Client: A loop tryptophan stands out in this site on the target, a crystallin from Actinomycetes. How does the nanobody meet it?

Target: MTGRRAATTLWRPTGPTELALVRELDWRAWPPRLPEQPIFYPVLNEDYAVRIARDWNVKHDGAGYVTRFDVDTEFLSRYPVRQAGGRTILELWVPAEELDEFNAHIVGEIQVVHEFP

Starting nanobody: QLQLVETGGGLVKPGGSLRLSCVVSGFTVSDHPMAWVRQAPGKELEWVSTIFQEFGARYYEDSVRGRFTISTDNAKNTLYLQMSSLKPEDTAVYYCARQYGMYPIFAESYDPWGQGTQVTVSS

Predicted complex (target, then binder):
């Protein structure tokens, strides 16, 4: 008997280069981290992701995107929710070496929900 | 109470070096991302560097990469910024701060802040 597990929605602000790699992975996975990027850090609030994409990614990457994806809630329980400011400024910190396992627990596809030129 | 105290600023000629120190009380520097942030007169806050010891991670703004080194001394609960090859563009008040998130662009992502120490790079 198969049961459906609860899923948690996460967001990730990103730039054009990473987004192109996600597209090449059929919108099902995040690409491996570069050696200088030992942490993958999605966020738990869409407005926070919007602020980052608009104010950070546009400046540093030339454009900003907000992506949305769902992950198995039980799997996510291994990662403490990190409050990075006010009550809705929340992140998860996923070690780069765990990203392959994290990707295997993504439910459905990664979707672009905002774009900033 | 949580307190961060920066020292080590001063006047230095271009090409010179300084080491900034940030003595922390009330929390453990190794438990959090810790950052240096600077503000030049009339300009916005500019993130400089972050260290996150849990992941062995050190991050630098592009303009300081290769010239600045962030480090800690956990026994002294102290954060450092070693600055070398200093340029007039590095003139600013330098703050240390506990960084809550991995995105170093928002003032609300830092709490608490130090009082700042002035670095002036001038002939």
């Amino acid at each position: 008997m198969t049961g459906r597990r609860a899923a948690t929605t996460l967001w990730r602000p990103t730039g054009p280069t990473e987004l192109a790699l996600v597209r090449e992975l059929d919108w099902r996975a995040w690409p491996p981290r570069l050696p200088e990027q030992p942490i993958f850090y999605p966020v738990l609030n869409e407005d926070y992701a919007v602020r980052i994409a608009r104010d950070w990614n546009v400046k540093h990457d030339g454009a900003g995107y907000v992506t949305r994806f769902d992950v198995d809630t039980e799997f996510l329980s291994r990662y403490p929710v990190r409050q990075a400011g006010g009550r809705t400024i929340l992140e998860l910190w996923v070690p780069a070496e765990e990203l392959d396992e994290f990707n295997a627990h993504i439910v459905g596809e990664i979707q672009v929900v905002h774009e900033f030129p | 109470q949580l307190q961060l105290v920066e020292t080590g600023g001063g006047l230095v000629k271009p090409g010179g070096s300084l080491r900034l120190s940030c003595v922390v009380s009330g929390f453990t520097v190794s438990d959090h991302p810790m950052a240096w942030v600077r503000q030049a007169p009339g300009k916005e806050l500019e993130w400089v560097s972050t260290i996150f010891q849990e992941f062995g991670a050190r991050y630098y703004e592009d303009s300081v990469r290769g010239r600045f080194t962030i480090s800690t001394d956990n026994a002294k609960n102290t954060l450092y910024l070693q600055m070398s090859s200093l340029k007039p563009e590095d003139t600013a008040v330098y703050y240390c701060a506990r960084q809550y998130g991995m995105y170093p662009i928002f003032a609300e992502s830092y709490d608490p802040w130090g009082q700042g120490t002035q670095v002036t790079v001038s002939s």

Consultant: All structures and outcomes here are predicted, not measured. With each chain numbered sequentially, not by an antibody scheme, that tryptophan is W93, against binder P33, F52, F55 and M102.

Client: What do Q99R and S109N do together in CDR3?

Consultant: Q99 has no stable target partner, and S109 grazes target A84. The pair scores below the starting design and is dropped. No reliable pose emerges, and this trial cannot separate the mutations.

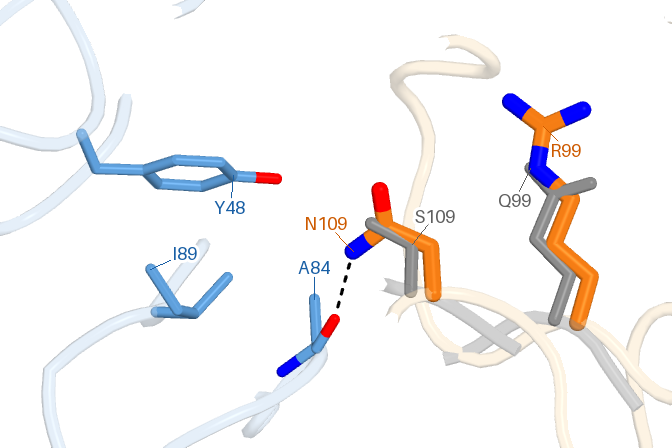
Q99R and S109N near target Y48, A84 and I89, with old side chains gray, new ones orange and target residues blue. Throughout, dashed lines are the polar contacts of just the one model drawn; the description keeps to bonds found in a majority of the models.

Client: And F55P in CDR2?

Consultant: F55 lies against target I39, W93 and P95. Proline scores far below the parent sequence, the best design so far, and cannot be placed confidently. It may distort the loop's backbone.

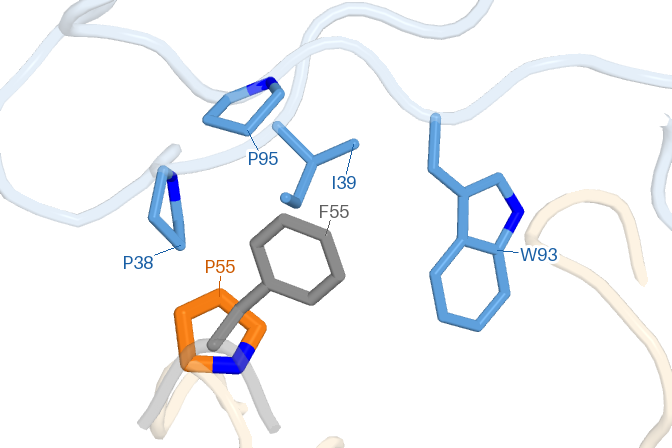
F55P near target P38, I39, W93 and P95.

Client: What about Y100L in CDR3?

Consultant: Y100 rests on target A84. This mutation is expected to enhance affinity and is carried forward. Leucine keeps that contact, and binder Y103 gains target V43, though binder I105 and F106 lose target D55 and I52, respectively. A smaller side chain may let CDR3 settle differently.

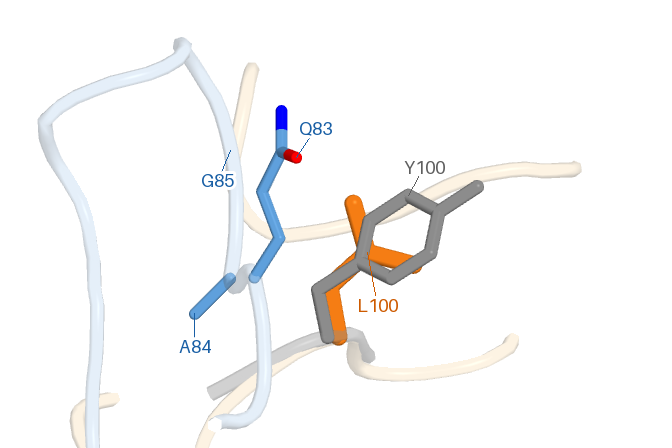
Y100L near target Q83, A84 and G85.

Client: How does R58G fare in CDR2?

Consultant: R58 only brushes target E36. Glycine scores far below the parent sequence. It has no steady partner, and binder F106 regains target I52, so contacts don't explain the drop. Glycine may loosen the backbone.

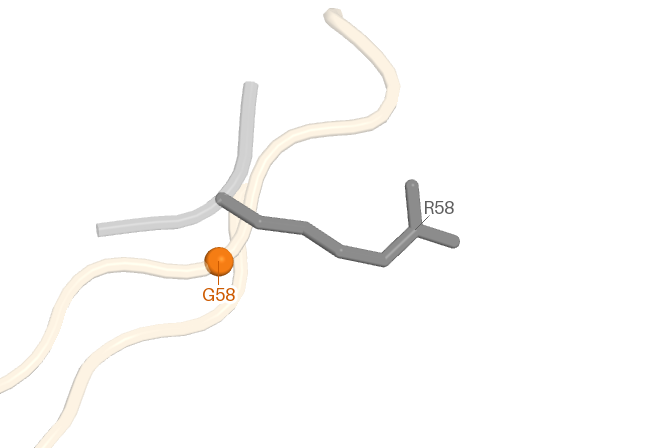
R58G in the binder.

Client: And nearby G56I?

Consultant: G56 sits at the fringe of target P38. The variant scores level with the parent sequence, so glycine stays. Isoleucine touches P38 just as lightly, apparently adding no useful packing.

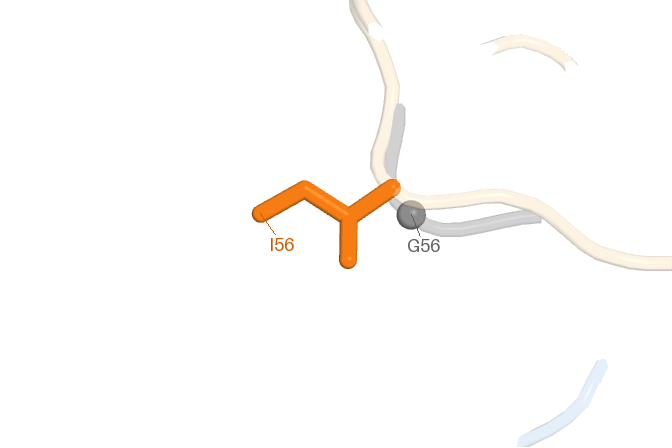
G56I in the binder.

Client: What does S109N do alone?

Consultant: Serine offers only a glancing contact with target A84. Asparagine scores above the parent sequence and joins Y100L. It hydrogen-bonds to target Y48 and the A84 backbone, while binder F106 gains target I52 and D55, and binder F55 loses target W93. The longer amide probably bridges helix and loop. That casts suspicion on Q99R in the earlier pair, although that design also lacked Y100L.

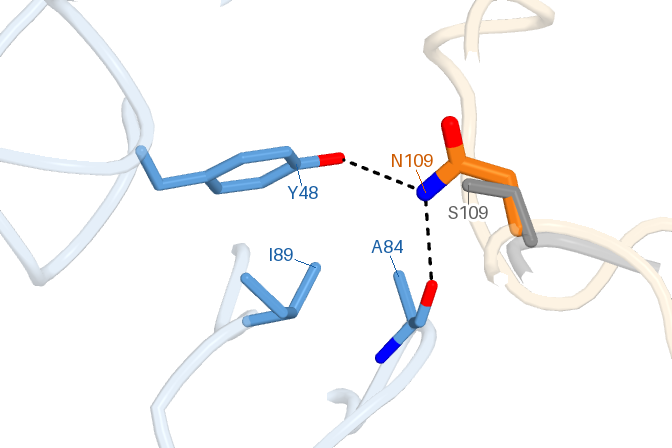
S109N near target Y48, A84 and I89.

Client: What happens with F55H?

Consultant: F55 now covers target P38, I39 and P95. Predicted affinity hardly changes, and phenylalanine stays. Histidine retains only I39, suggesting that the proline contacts are dispensable.

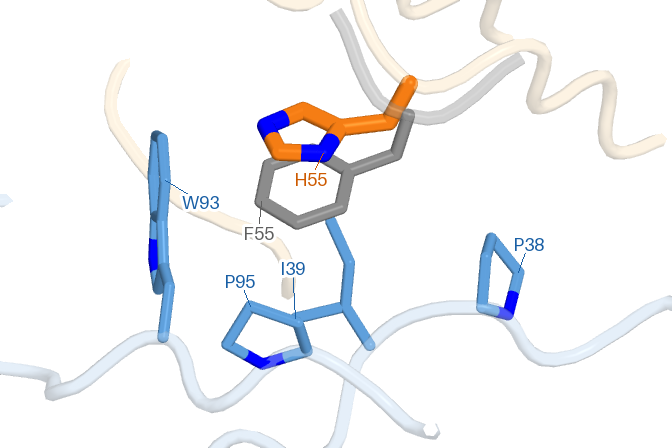
F55H near target P38, I39, W93 and P95.

Client: And N109V?

Consultant: N109 links target Y48 and the A84 backbone. Valine is expected to reduce affinity. It barely reaches A84, and binder F106 loses target I52 and D55, though binder F55 recovers target W93. The likely cost is that valine's side chain cannot hydrogen-bond.

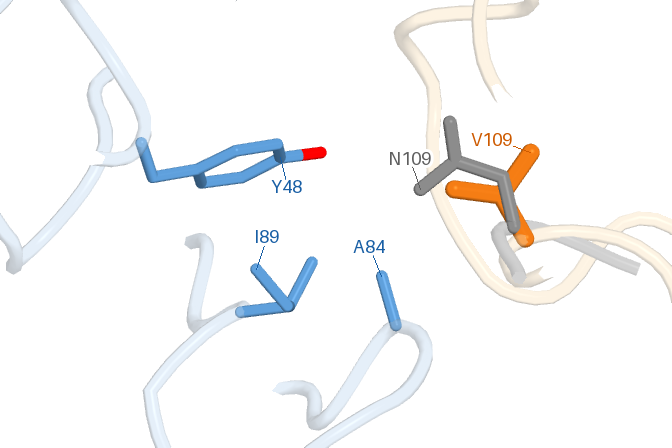
N109V near target Y48, A84 and I89.

Client: How about G101N with N109M?

Consultant: In CDR3, G101 skims target A84, E91 and W93, while N109 makes its polar bridge. The pair scores far below the parent sequence. N101 presses against target A84 and E91, and M109 against Y48 and I89, but binder Y103 and F106 lose some packing. Crowding at 101 or lost hydrogen bonds at 109 could be responsible.

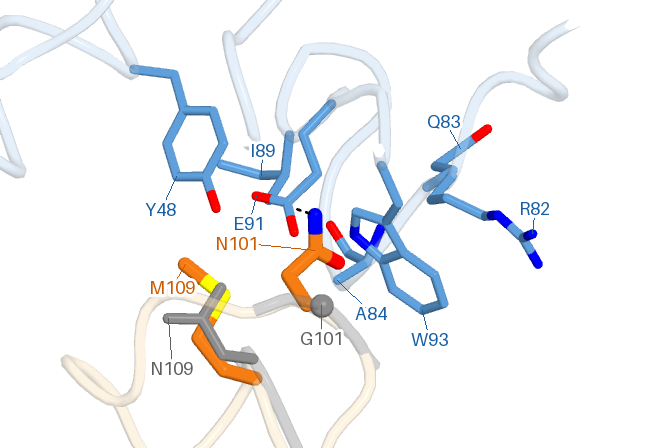
G101N and N109M near target Y48, A84, I89, E91 and W93.

Client: What of M102K with E108L, both in CDR3?

Consultant: M102 nestles among target I39, Y41 and W93, its backbone bonded to E91. Binder E108 forms a salt bridge with target R51. The combination is expected to reduce affinity sharply and yields no dependable pose. Burying a charge and removing a salt bridge are both plausible causes.

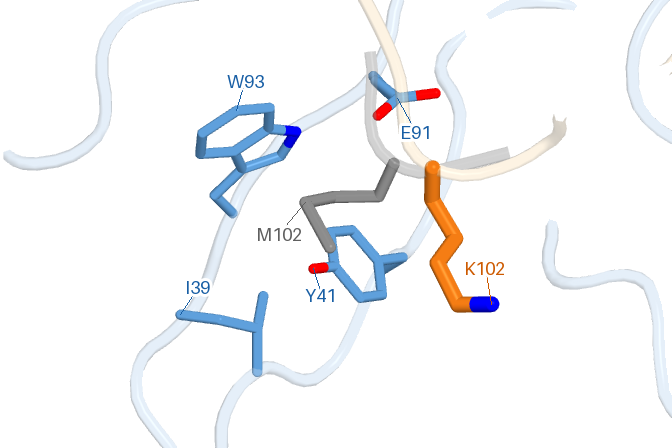
M102K near target I39, Y41, E91 and W93.

Client: And E108Q?

Consultant: E108 pairs with the positive charge of target R51. Glutamine scores below the parent sequence. It hydrogen-bonds to the target's G86 backbone, but the salt bridge disappears and binder F106 loses target I52. Since the side chains are similar in size, charge probably matters.

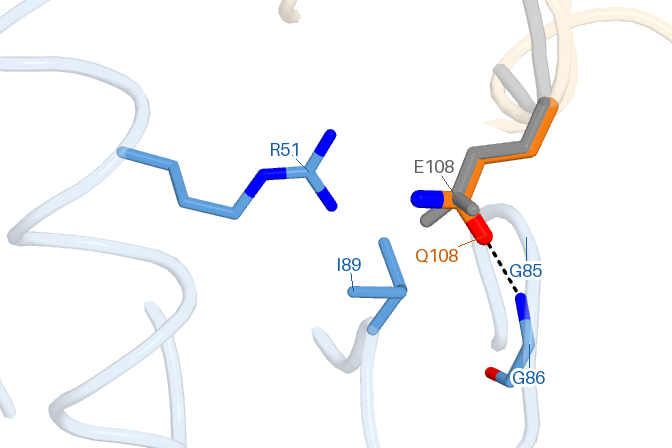
E108Q near target R51, G85, G86 and I89.

Client: How does F55I compare?

Consultant: The parent sequence has F55 against target P38, I39 and P95. Isoleucine scores about the same and is not adopted. It keeps P38 and I39, while binder F52 and A57 lose contacts on that patch and binder E108 gains target I89. An aromatic ring seems optional here.

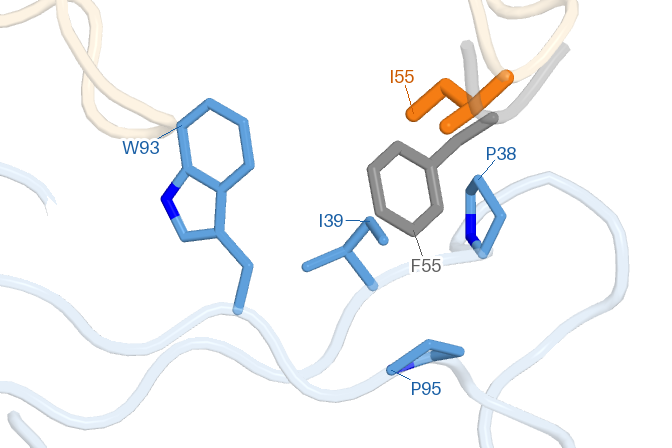
F55I near target P38, I39, W93 and P95.

Client: What about L100I with Y103L?

Consultant: L100 touches target A84. Y103, also in CDR3, sits among target P13, Y41, V43, I52 and E91, hydrogen-bonding to the Y41 backbone. This trial scores far below the parent sequence, with no trustworthy pose to show which mutation is responsible.

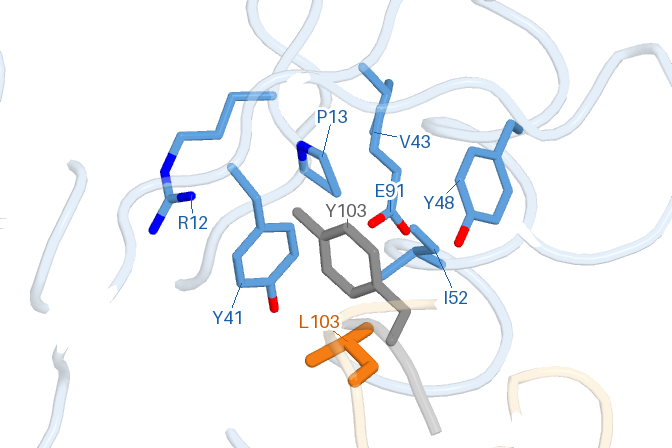
Y103L near target P13, Y41, V43, I52 and E91.

Client: And L100I alone?

Consultant: Leucine's partner is target A84. Isoleucine is expected to reduce affinity greatly. It still meets A84, but neighboring contacts shift: binder M102 loses target I39, binder I105 trades target I52 for D55, and binder F106 loses D55. Branching next to the backbone, absent in both leucine and tyrosine, may reshape CDR3.

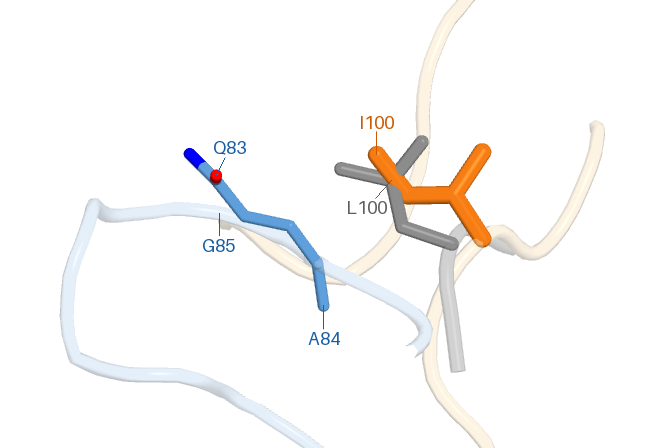
L100I near target Q83, A84 and G85.

Client: What does Y103N do?

Consultant: Y103 fills the pocket around target Y41 and bonds to its backbone. Asparagine scores far below the parent sequence. It touches target Y41 and I52 and hydrogen-bonds to E91, but loses P13, V43 and the Y41 backbone bond. Binder framework residue W47 also loses target W56. Polar bonds apparently cannot replace a large ring here.

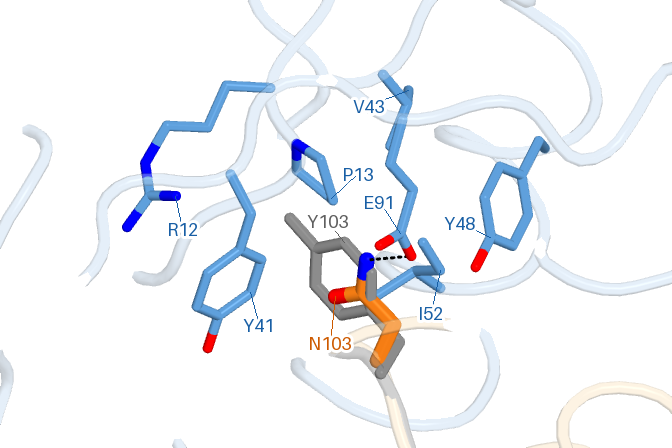
Y103N near target P13, Y41, V43, I52 and E91.

Client: How about Q53R with I105A?

Consultant: Q53 in CDR2 makes no lasting target contact, while I105 in CDR3 leans on target I52 and W56. The pair scores above the parent sequence, and both are kept. R53 also lacks a steady partner, A105 retains W56, and binder E108 adds a hydrogen bond to the target's G86 backbone. Less bulk may ease CDR3's fit, but neither mutation can be credited alone.

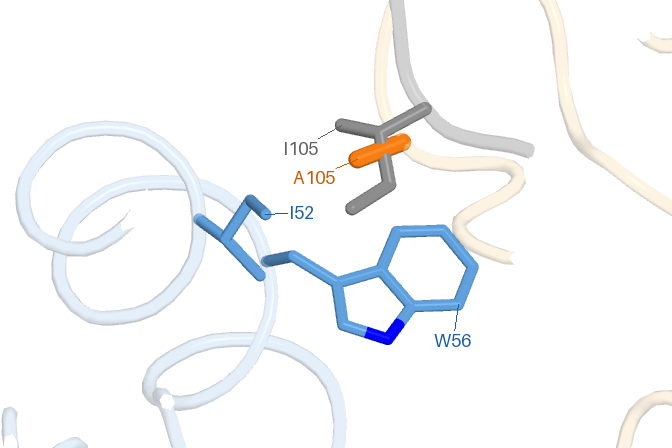
I105A near target I52 and W56.

Client: And Y103W?

Consultant: Y103 contacts target P13, Y41, V43, I52 and E91, with hydrogen bonds to Y41 and E91. Expected affinity is essentially unchanged, so tyrosine stays. Tryptophan preserves those bonds and exchanges target V43 for W56, suggesting that either aromatic hydrogen-bond donor suits the pocket.

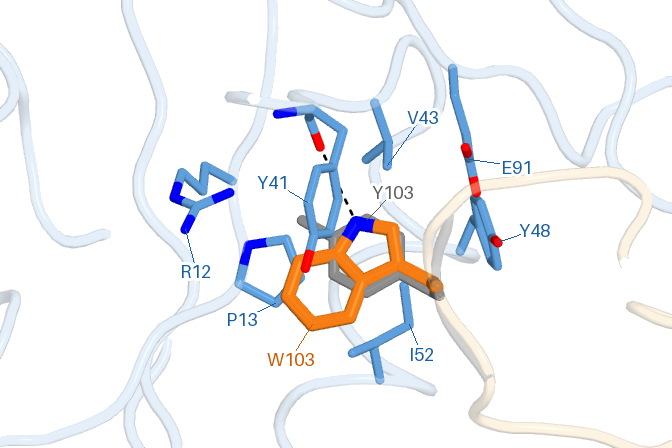
Y103W near target P13, Y41, V43, I52 and E91.

Client: Which design is best overall?

Consultant: The one carrying Q53R, Y100L, I105A and S109N. It scores far above the start, with a confidently predicted interface.

Final nanobody: QLQLVETGGGLVKPGGSLRLSCVVSGFTVSDHPMAWVRQAPGKELEWVSTIFREFGARYYEDSVRGRFTISTDNAKNTLYLQMSSLKPEDTAVYYCARQLGMYPAFAENYDPWGQGTQVTVSS

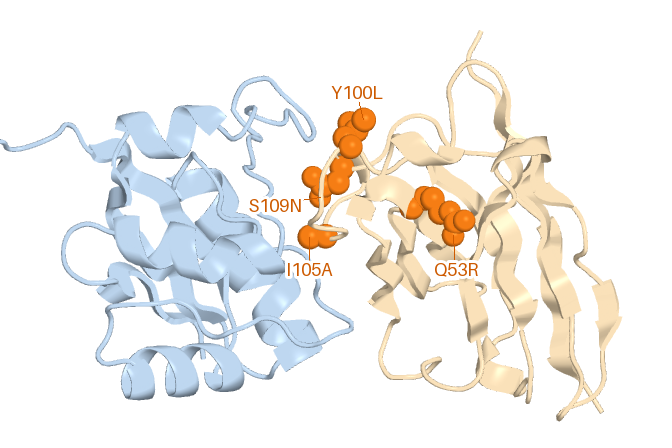
The final complex, with the target pale blue, the binder pale orange and side chains that differ from the start as orange spheres.

Client: What does this target want from a binder?

Consultant: The predictions favor an interface led by CDR3. Binder position 103 suits a large aromatic that can bond to the target's Y41 backbone. Position 100 prefers leucine against target A84, 108 a negative charge facing target R51, and 109 an amide bridging target Y48 and A84.

Hydrophobic contacts surround these in the model, though their individual worth is untested: binder M102 and F52 on target I39 and W93, binder F106 along the helix, and binder W47 and P104 on target W56. Alanine suffices at 105, at least alongside R53, and 55 accepts phenylalanine, histidine or isoleucine.

The predictions disfavor proline at binder position 55, glycine at 58, isoleucine at 100, asparagine at 103, glutamine at 108 and valine at 109. Q99R, G101N, M102K, Y103L, E108L and N109M are suspect, but appear only in pairs.